An arginine at the end of a helix, flanked by a lysine and an asparagine, marks this site on the negative regulator of transcription from an Escherichia phage. The binder facing it is an antibody Fv.

Target sequence: MHMNKRTNRQDWHRADIVAELRKRNMSLAELGRSNHLSSSTLKNALDKRYPKAEKIIADALGMTPQDIWPSRY

Starting antibody: VH: QVQLVQSGAEVKKPGASVKVSCKASGYTSDSYYFHWVRQAPGQGLEWMGYISLSIVFKKYNEKFKGKATMTSDTSASTAYMELSSLRSDDTAVYYCARQERGRRMLLVYWGQGTTVTVSS VL: DIVMTQSPSTLSASVGDRVTITCKASQSIDKYLAWYQQKPGKAPKLLISDASTLQSGVPSRFSGSGSGTEFTLTISSLQPDDFATYFCQQYDLMPATFGQGTKLEIK

Co-folded model of the target and the binder:
């Protein structure tokens, strides 16, 4: 039903997410350590729905998870 | 409608500490980062670091590591910056600022500044 | 750190003049350049973001241009309210860095 809406609203590419973090001198490993999660846990959010990790990444970028991964919400 | 209100001016002796506060009102987005910027008398602006109110995260400009300690109280929408082992060259106006949602270190909202004077 | 160099450091001008202030970055910052106005005893006020985007409520006599390493702020017809110090800031790469400022004085 909403496939065209999801394809018209693009999730950020994982490379773009990583680049934005690097511009702020951040890494997924650093965010994981600060929030008591492994870097592999945060990396999983780049590939699939993982609300807790998505919120940490989004908050680090000053955004909501819906802004970064509109197709997941 | 975002407003940042900082604590009042401080006069300190060398070796003392000072803690500056910045309280936000008029919430505009999910961005919860507070930035700190200093301006020594007659000088330009220097970015000191930022702290999140929503996750456990902060970053310092390397120049200010060991001098500044940033903390926050999320329930009070307040950020703090403590300066330790004050010296006369720490005399400056200290601003808090907030970025607009989703854009790096673009500083849109500024507090009125807190003057810290360190003199013997 | 990306070094931001402004020129001139001081600019004397009269009401009605067209003035231009230049900001140069030590490496490409794409479009991620802001201009601020600061009056004595006051916090900086954001005028322009993304090199050329005018902030809401800023008079249209202010304009910005540039990308990469060279940027300009132009005031097309200087008004009495425009005498202040102007700073550029890059926000492409942490740490954020500012130009040293340009003091715009009445002639």
């Amino acid at each position: 039903m909403h496939m065209n809406k999801r394809t018209n609203r693009q999730d950020w590419h994982r490379a773009d997410i990583v680049a934005e973090l690097r511009k702020r001198n951040m890494s997924l490993a650093e965010l994981g350590r600060s929030n008591h999660l492994s870097s592999s846990t945060l990396k999983n959010a780049l590939d699939k729905r993982y609300p807790k990790a998505e919120k940490i990444i989004a908050d680090a970028l000053g955004m909501t998870p819906q802004d970064i991964w509109p197709s997941r919400y | 409608q975002v407003q940042l209100v900082q604590s009042g001016a401080e006069v300190k002796k060398p070796g003392a500490s000072v803690k500056v506060s910045c309280k936000a009102s008029g919430y505009t987005s999910d961005s919860y980062y507070f930035h700190w910027v200093r301006q020594a008398p007659g000088q330009g602006l220097e970015w000191m670091g930022y702290i999140s109110l929503s996750i456990v995260f902060k970053k310092y400009n390397e120049k200010f590591k060991g001098k500044a300690t940033m903390t926050s109280d999320t329930s009070a929408s307040t950020a703090y910056m403590e300066l330790s082992s004050l010296r006369s060259d720490d005399t400056a106006v200290y601003y808090c600022a907030r970025q607009e949602r989703g854009r790096r270190m673009l500083l849109v909202y500024w507090g009125q500044g807190t003057t810290v004077t360190v003199s013997s | 750190d990306i070094v931001m160099t402004q020129s001139p450091s001081t600019l004397s001008a009269s009401v009605g003049d067209r003035v231009t202030i230049t900001c140069k970055a030590s490496q490409s910052i794409d479009k991620y350049l802001a201009w601020y106005q600061q009056k004595p005893g006051k916090a900086p006020k954001l005028l322009i973001s993304d090199a050329s985007t005018l902030q809401s409520g800023v008079p249209s006599r202010f304009s910005g241009s540039g990308s990469g390493t060279e940027f300009t702020l132009t005031i097309s017809s200087l008004q009495p309210d425009d005498f202040a110090t102007y700073f550029c800031q890059q926000y492409d790469l942490m740490p954020a860095t500012f130009g040293q400022g340009t003091k715009l004085e009445i002639k």

Every structure and binding outcome here comes from computation, not experiment. Antibody residues carry HC or LC for heavy or light chain and are numbered sequentially along each chain; unprefixed residues belong to the target.

At the start, the third loops of both chains gather around Lys23 and Arg24, while the second HC loop reaches Met26, Glu30 and Asp59. Each mutant is built on, and compared with, the best design so far: the template.

When HC R101L and LC M94F are applied, binding is predicted to weaken sharply. In the template, HC Arg101 hydrogen-bonds to Thr64 and pairs with Asp67, while LC Met94 lies against Arg24 and Asn25. The mutant cannot be placed reliably, so its contacts offer no explanation. Neither change is kept.

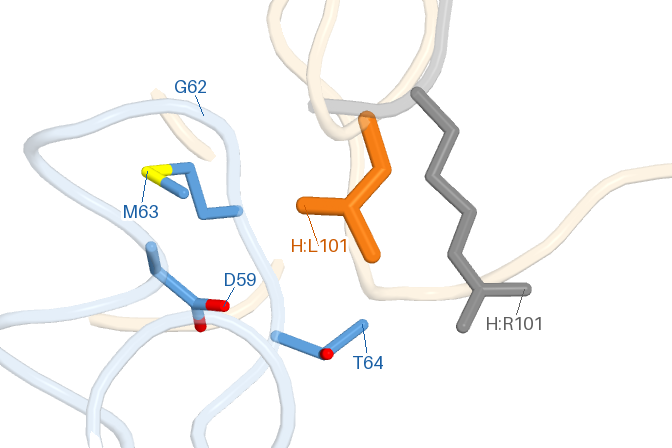
HC R101L near Gly62 and Thr64, with the old binder laid onto the new pose, the old side chain gray, the new one orange and target residues blue. Each close-up shows one of several predicted models, with close polar atoms joined by dashes; only those that persist from model to model count as bonds in the text.

Predicted binding under HC D30N, S54N and F57W is preserved. The larger tryptophan adds Ser34 to the phenylalanine's contacts, but HC Asn30 lets go of Thr64, and HC Asn54 lacks the serine's hydrogen bond to Asp59. These effects may cancel, and the template stands.

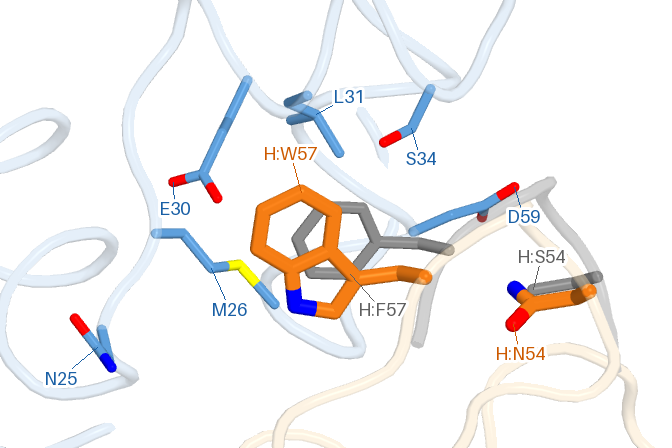
HC F57W and S54N with Met26, Glu30, Ser34 and Asp59.

The HC Y33H mutant is expected to bind the target better. Tyrosine rests on Met26 and Ala60; histidine keeps Ala60 and hydrogen-bonds to both the backbone and side chain of Asp59, which HC Ser52 now bonds to as well. A compact polar ring seems to suit this acidic spot. This becomes the template.

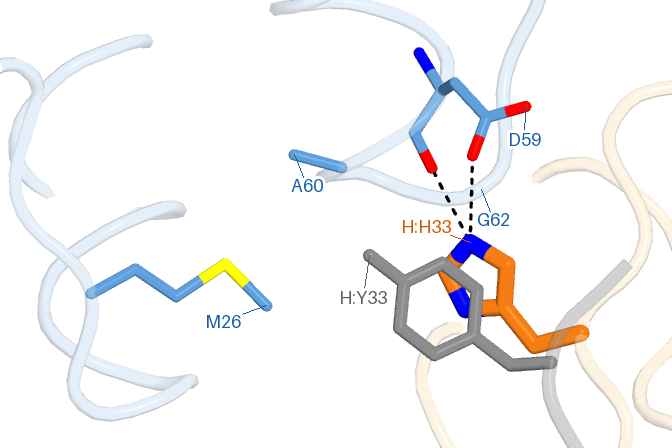
HC Y33H with Met26, Asp59, Ala60 and Gly62.

HC V56D with LC M94S makes for an essentially unchanged binder in the predictions. The aspartate gives up valine's contact with Ser34 but keeps the backbone bond to Asn35. The serine, like methionine, bonds to the Lys23 backbone and touches Arg24. Main-chain bonds can survive side-chain swaps, which may explain the tolerance. Neither change is adopted.

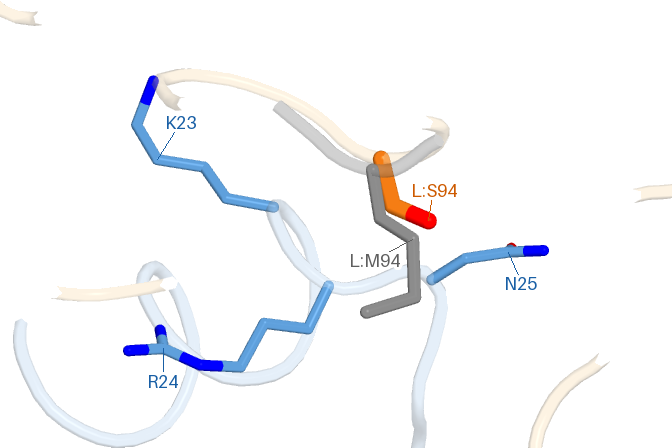
LC M94S with Lys23, Arg24 and Asn25.

With HC S31Q, binding is expected to stay level with the template. Glutamine settles against Gly62, which serine only grazes, but HC His33 and HC Ser52 lose their bonds to the Asp59 side chain. The trade looks even, and serine stays.

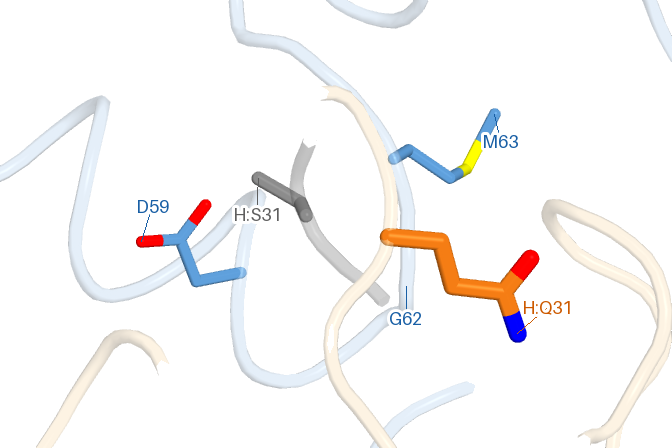
HC S31Q with Asp59, Gly62 and Met63.

The predicted outcome for HC S31V and R104Y is a wash. Valine spreads across Gly62, Met63 and Thr64. Tyrosine still leans on Arg24, shedding both the arginine's salt bridge to Glu20 and its likely repulsion from Lys23 and Arg24. The template is unchanged.

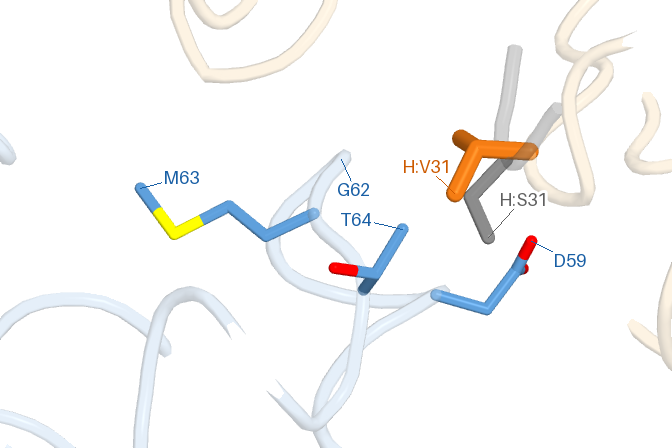
HC S31V with Gly62, Met63 and Thr64.

When LC M94Q is applied, computed binding holds steady. Glutamine reproduces methionine's backbone bond to Lys23 and its contact with Arg24, much as serine does. Added polarity apparently buys nothing here, so the change is dropped.

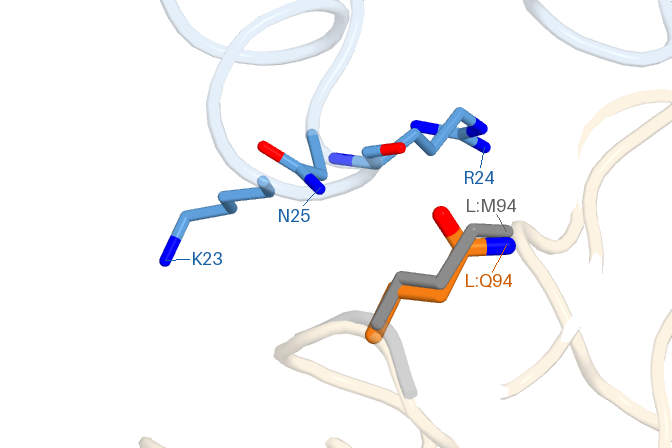
LC M94Q beside Lys23, Arg24 and Asn25.

Modelled binding under HC S31Y, HC F57T and LC L93Q is improved. HC Tyr31 covers Met63 and Thr64, beyond serine's reach. HC Thr57 keeps Met26 but trades phenylalanine's contacts with Glu30, Leu31 and Ser34 for Ala60 and a hydrogen bond to Asp59. LC Gln93 touches Lys23 just as leucine does.

HC His33 also exchanges its bond to the Asp59 side chain for one to the Gly62 backbone. The grip seems to shift toward the stretch from Asp59 to Thr64, though no single change can take the credit. All three enter the template.

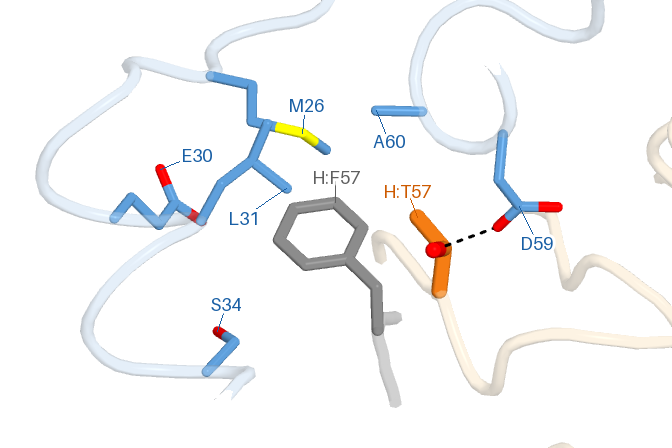
HC F57T with Met26, Glu30, Leu31, Ser34, Asp59 and Ala60.

The mutant combining HC T57F, HC R101L and LC M94F is predicted to bind about equally well. Restoring the HC phenylalanine removes threonine's bond to Asp59, and leucine touches Gly62 and Met63 without arginine's salt bridge to Asp67. Perhaps in compensation, LC Phe94 adds Asn25 and HC Tyr50 bonds to the Arg24 backbone. Nothing is kept, but the pair that fares so badly in the starting design is tolerated in this setting.

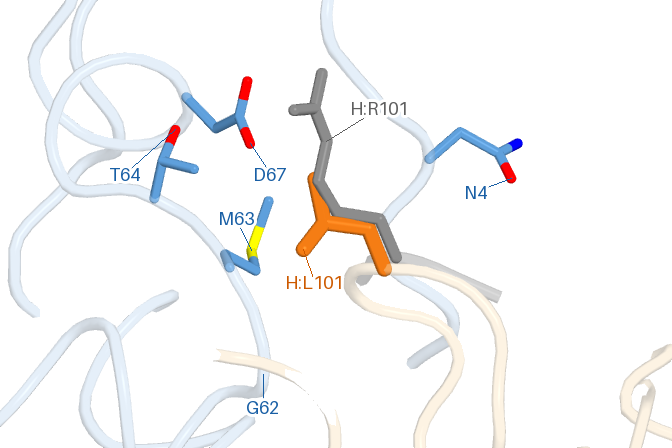
HC R101L with Gly62, Met63, Thr64 and Asp67.

HC Y32S with LC M94F makes for a better predicted binder. HC Tyr32 has no lasting target contact, and the serine only brushes Gly62. LC Phe94 again extends methionine's footprint to Asn25, while HC Tyr50 and HC Gly102 gain hydrogen bonds with Arg24. A snugger fit around that arginine is a plausible cause, although the serine may help indirectly. Both changes join the template.

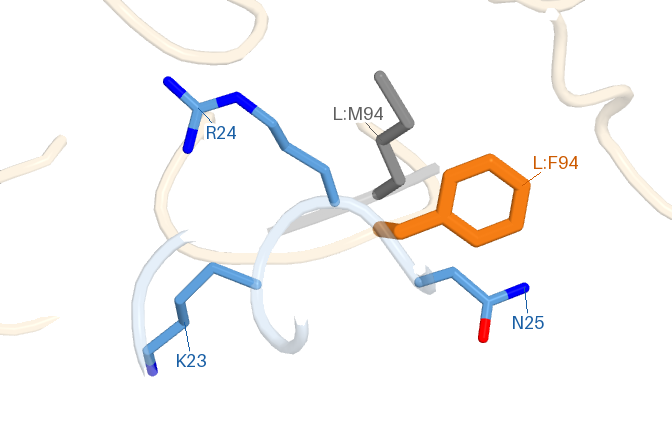
LC M94F with Lys23, Arg24 and Asn25.

With LC F94I, binding is expected to decrease relative to the template. Isoleucine holds on to Lys23 and Arg24 but misses Asn25. HC Tyr50 loses its bond to the Arg24 backbone, and HC Tyr31 leaves Met63 and Thr64. The ring's reach and shape seem to matter more than hydrophobicity alone, and phenylalanine stays.

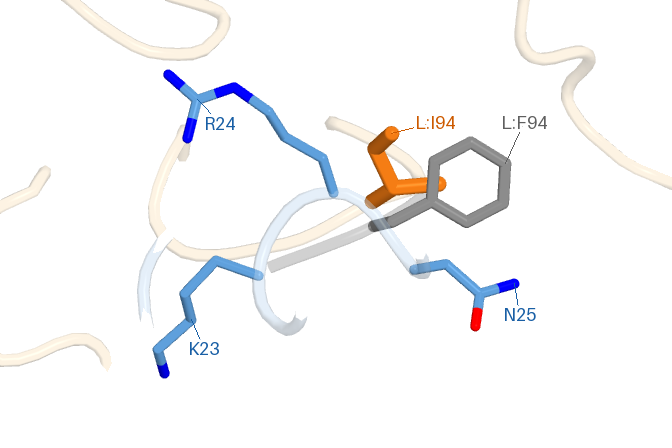
LC F94I with Lys23, Arg24 and Asn25.

The predicted outcome for HC Y50L and K59M is a large loss. Leucine has neither tyrosine's hydroxyl nor its ring, and loses touch with Arg24. Methionine lies along Arg24, Asn25 and Met26 but cannot make lysine's bond to the Asn25 backbone or its salt bridge to Glu30. Removing these polar links together probably does the damage, and both changes are discarded.

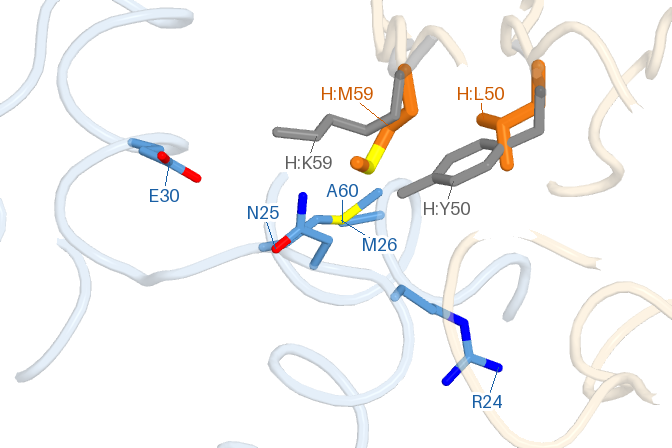
HC K59M and Y50L with Arg24, Asn25, Met26 and Glu30.

When HC R101N and R103E are applied, binding is predicted to strengthen. Asparagine stays on Met63 and replaces the salt bridge to Asp67 with a hydrogen bond. Where HC Arg103 merely skims Arg24, glutamate forms a salt bridge with Lys5. A less positive loop plausibly sits better among these basic target residues. The pair is carried into the template.

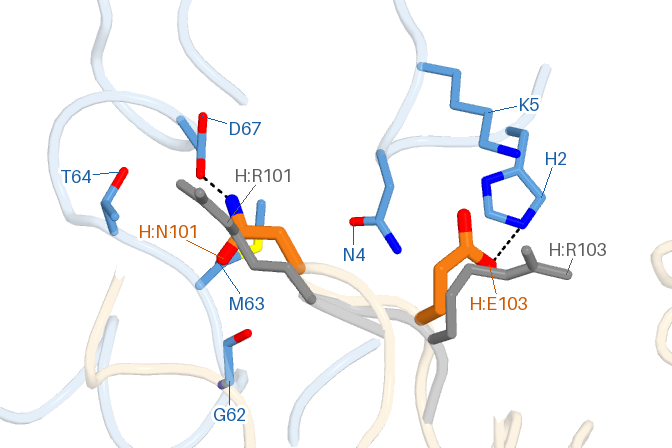
HC R101N and R103E with Lys5, Met63 and Asp67.

Computed binding under HC K59G is preserved. Glycine abandons all of lysine's contacts with Asn25, Met26 and Glu30, while LC Asp50 picks up His2. The lysine thus looks dispensable, which casts suspicion on HC Y50L in the earlier pair, though the methionine could be harmful in its own right. The template retains lysine.

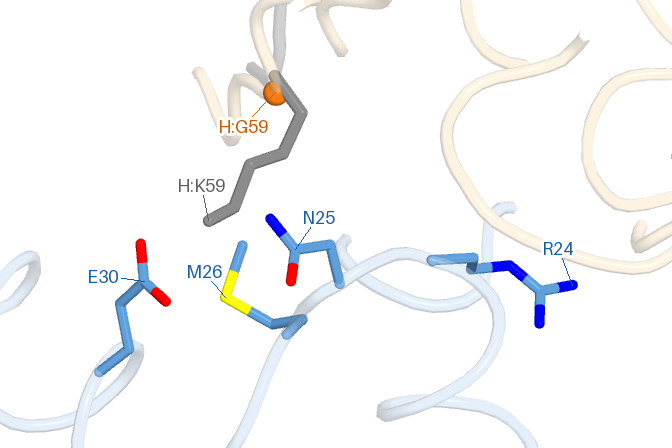
HC K59G with Asn25, Met26 and Glu30.

The HC N101T mutant is expected to bind about as well as the template. Threonine keeps the contact with Met63 but drops the hydrogen bond to Asp67. Either that bond contributes little, or new bonds from other residues to Met1 and His2 make up for it. Asparagine stays.

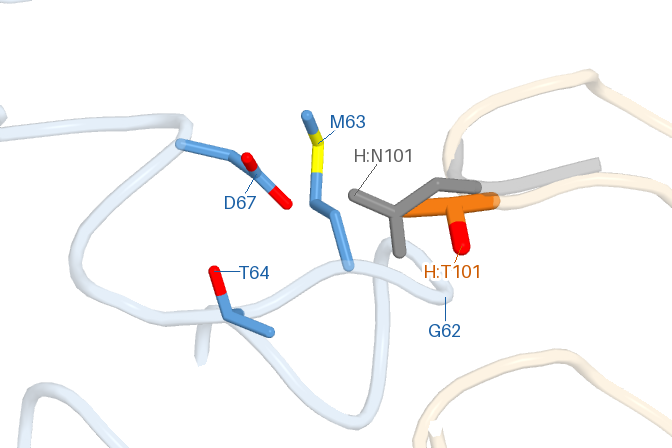
HC N101T with Met63, Thr64 and Asp67.

HC Q99M with R104Q makes for a far worse predicted binder. In the template, HC Gln99 hardly reaches Leu61 and Gly62, while HC Arg104 pairs with Glu20 and lies against Lys23 and Arg24. No trustworthy arrangement emerges for the mutant, leaving the cause open. The earlier tolerance of HC Tyr104 suggests that losing the salt bridge is not the whole story. Both changes are set aside.

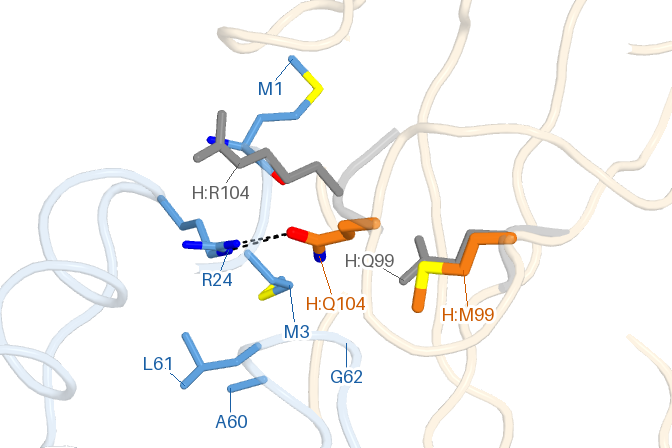
HC R104Q and Q99M near Arg24, Leu61 and Gly62, with the old binder laid onto the new pose.

The best design overall carries HC S31Y, Y32S, Y33H, F57T, R101N and R103E, plus LC L93Q and M94F. It is predicted to bind far better than the start, with a confidently modelled interface.

Final antibody: VH: QVQLVQSGAEVKKPGASVKVSCKASGYTSDYSHFHWVRQAPGQGLEWMGYISLSIVTKKYNEKFKGKATMTSDTSASTAYMELSSLRSDDTAVYYCARQENGERMLLVYWGQGTTVTVSS VL: DIVMTQSPSTLSASVGDRVTITCKASQSIDKYLAWYQQKPGKAPKLLISDASTLQSGVPSRFSGSGSGTEFTLTISSLQPDDFATYFCQQYDQFPATFGQGTKLEIK

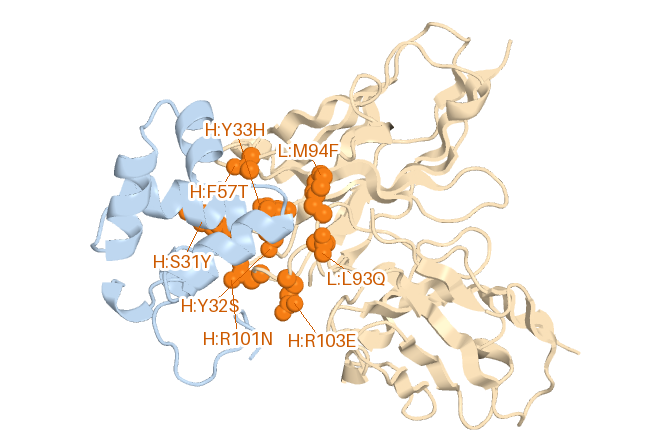
The whole final complex, with the target pale blue, the binder pale orange and side chains that differ from the start as orange spheres.

The predictions favor a binder that holds two patches. Around Lys23, Arg24 and Asn25, they prefer aromatic rings: phenylalanine at LC 94 for its reach, and probably tyrosine at HC 50 for its bond to the target backbone. LC Asp92 and HC Arg104 supply charge partners for Lys23 and Glu20. From Asp59 to Thr64, they prefer compact hydrogen-bonding side chains, namely HC His33, HC Ser52 and HC Thr57, beside a broad ring at HC 31. In the third HC loop, they favor a neutral polar residue at HC 101 together with an acid at HC 103 facing Lys5.

Single changes back the preferences for HC His33 and LC Phe94; the rest come from combinations or contacts alone. The predictions argue against isoleucine at LC 94, against stripping the polar groups from HC 50 and HC 59 together, and against pairing HC Q99M with R104Q. They also counsel caution with HC R101L plus LC M94F, whose effect depends on the surrounding design.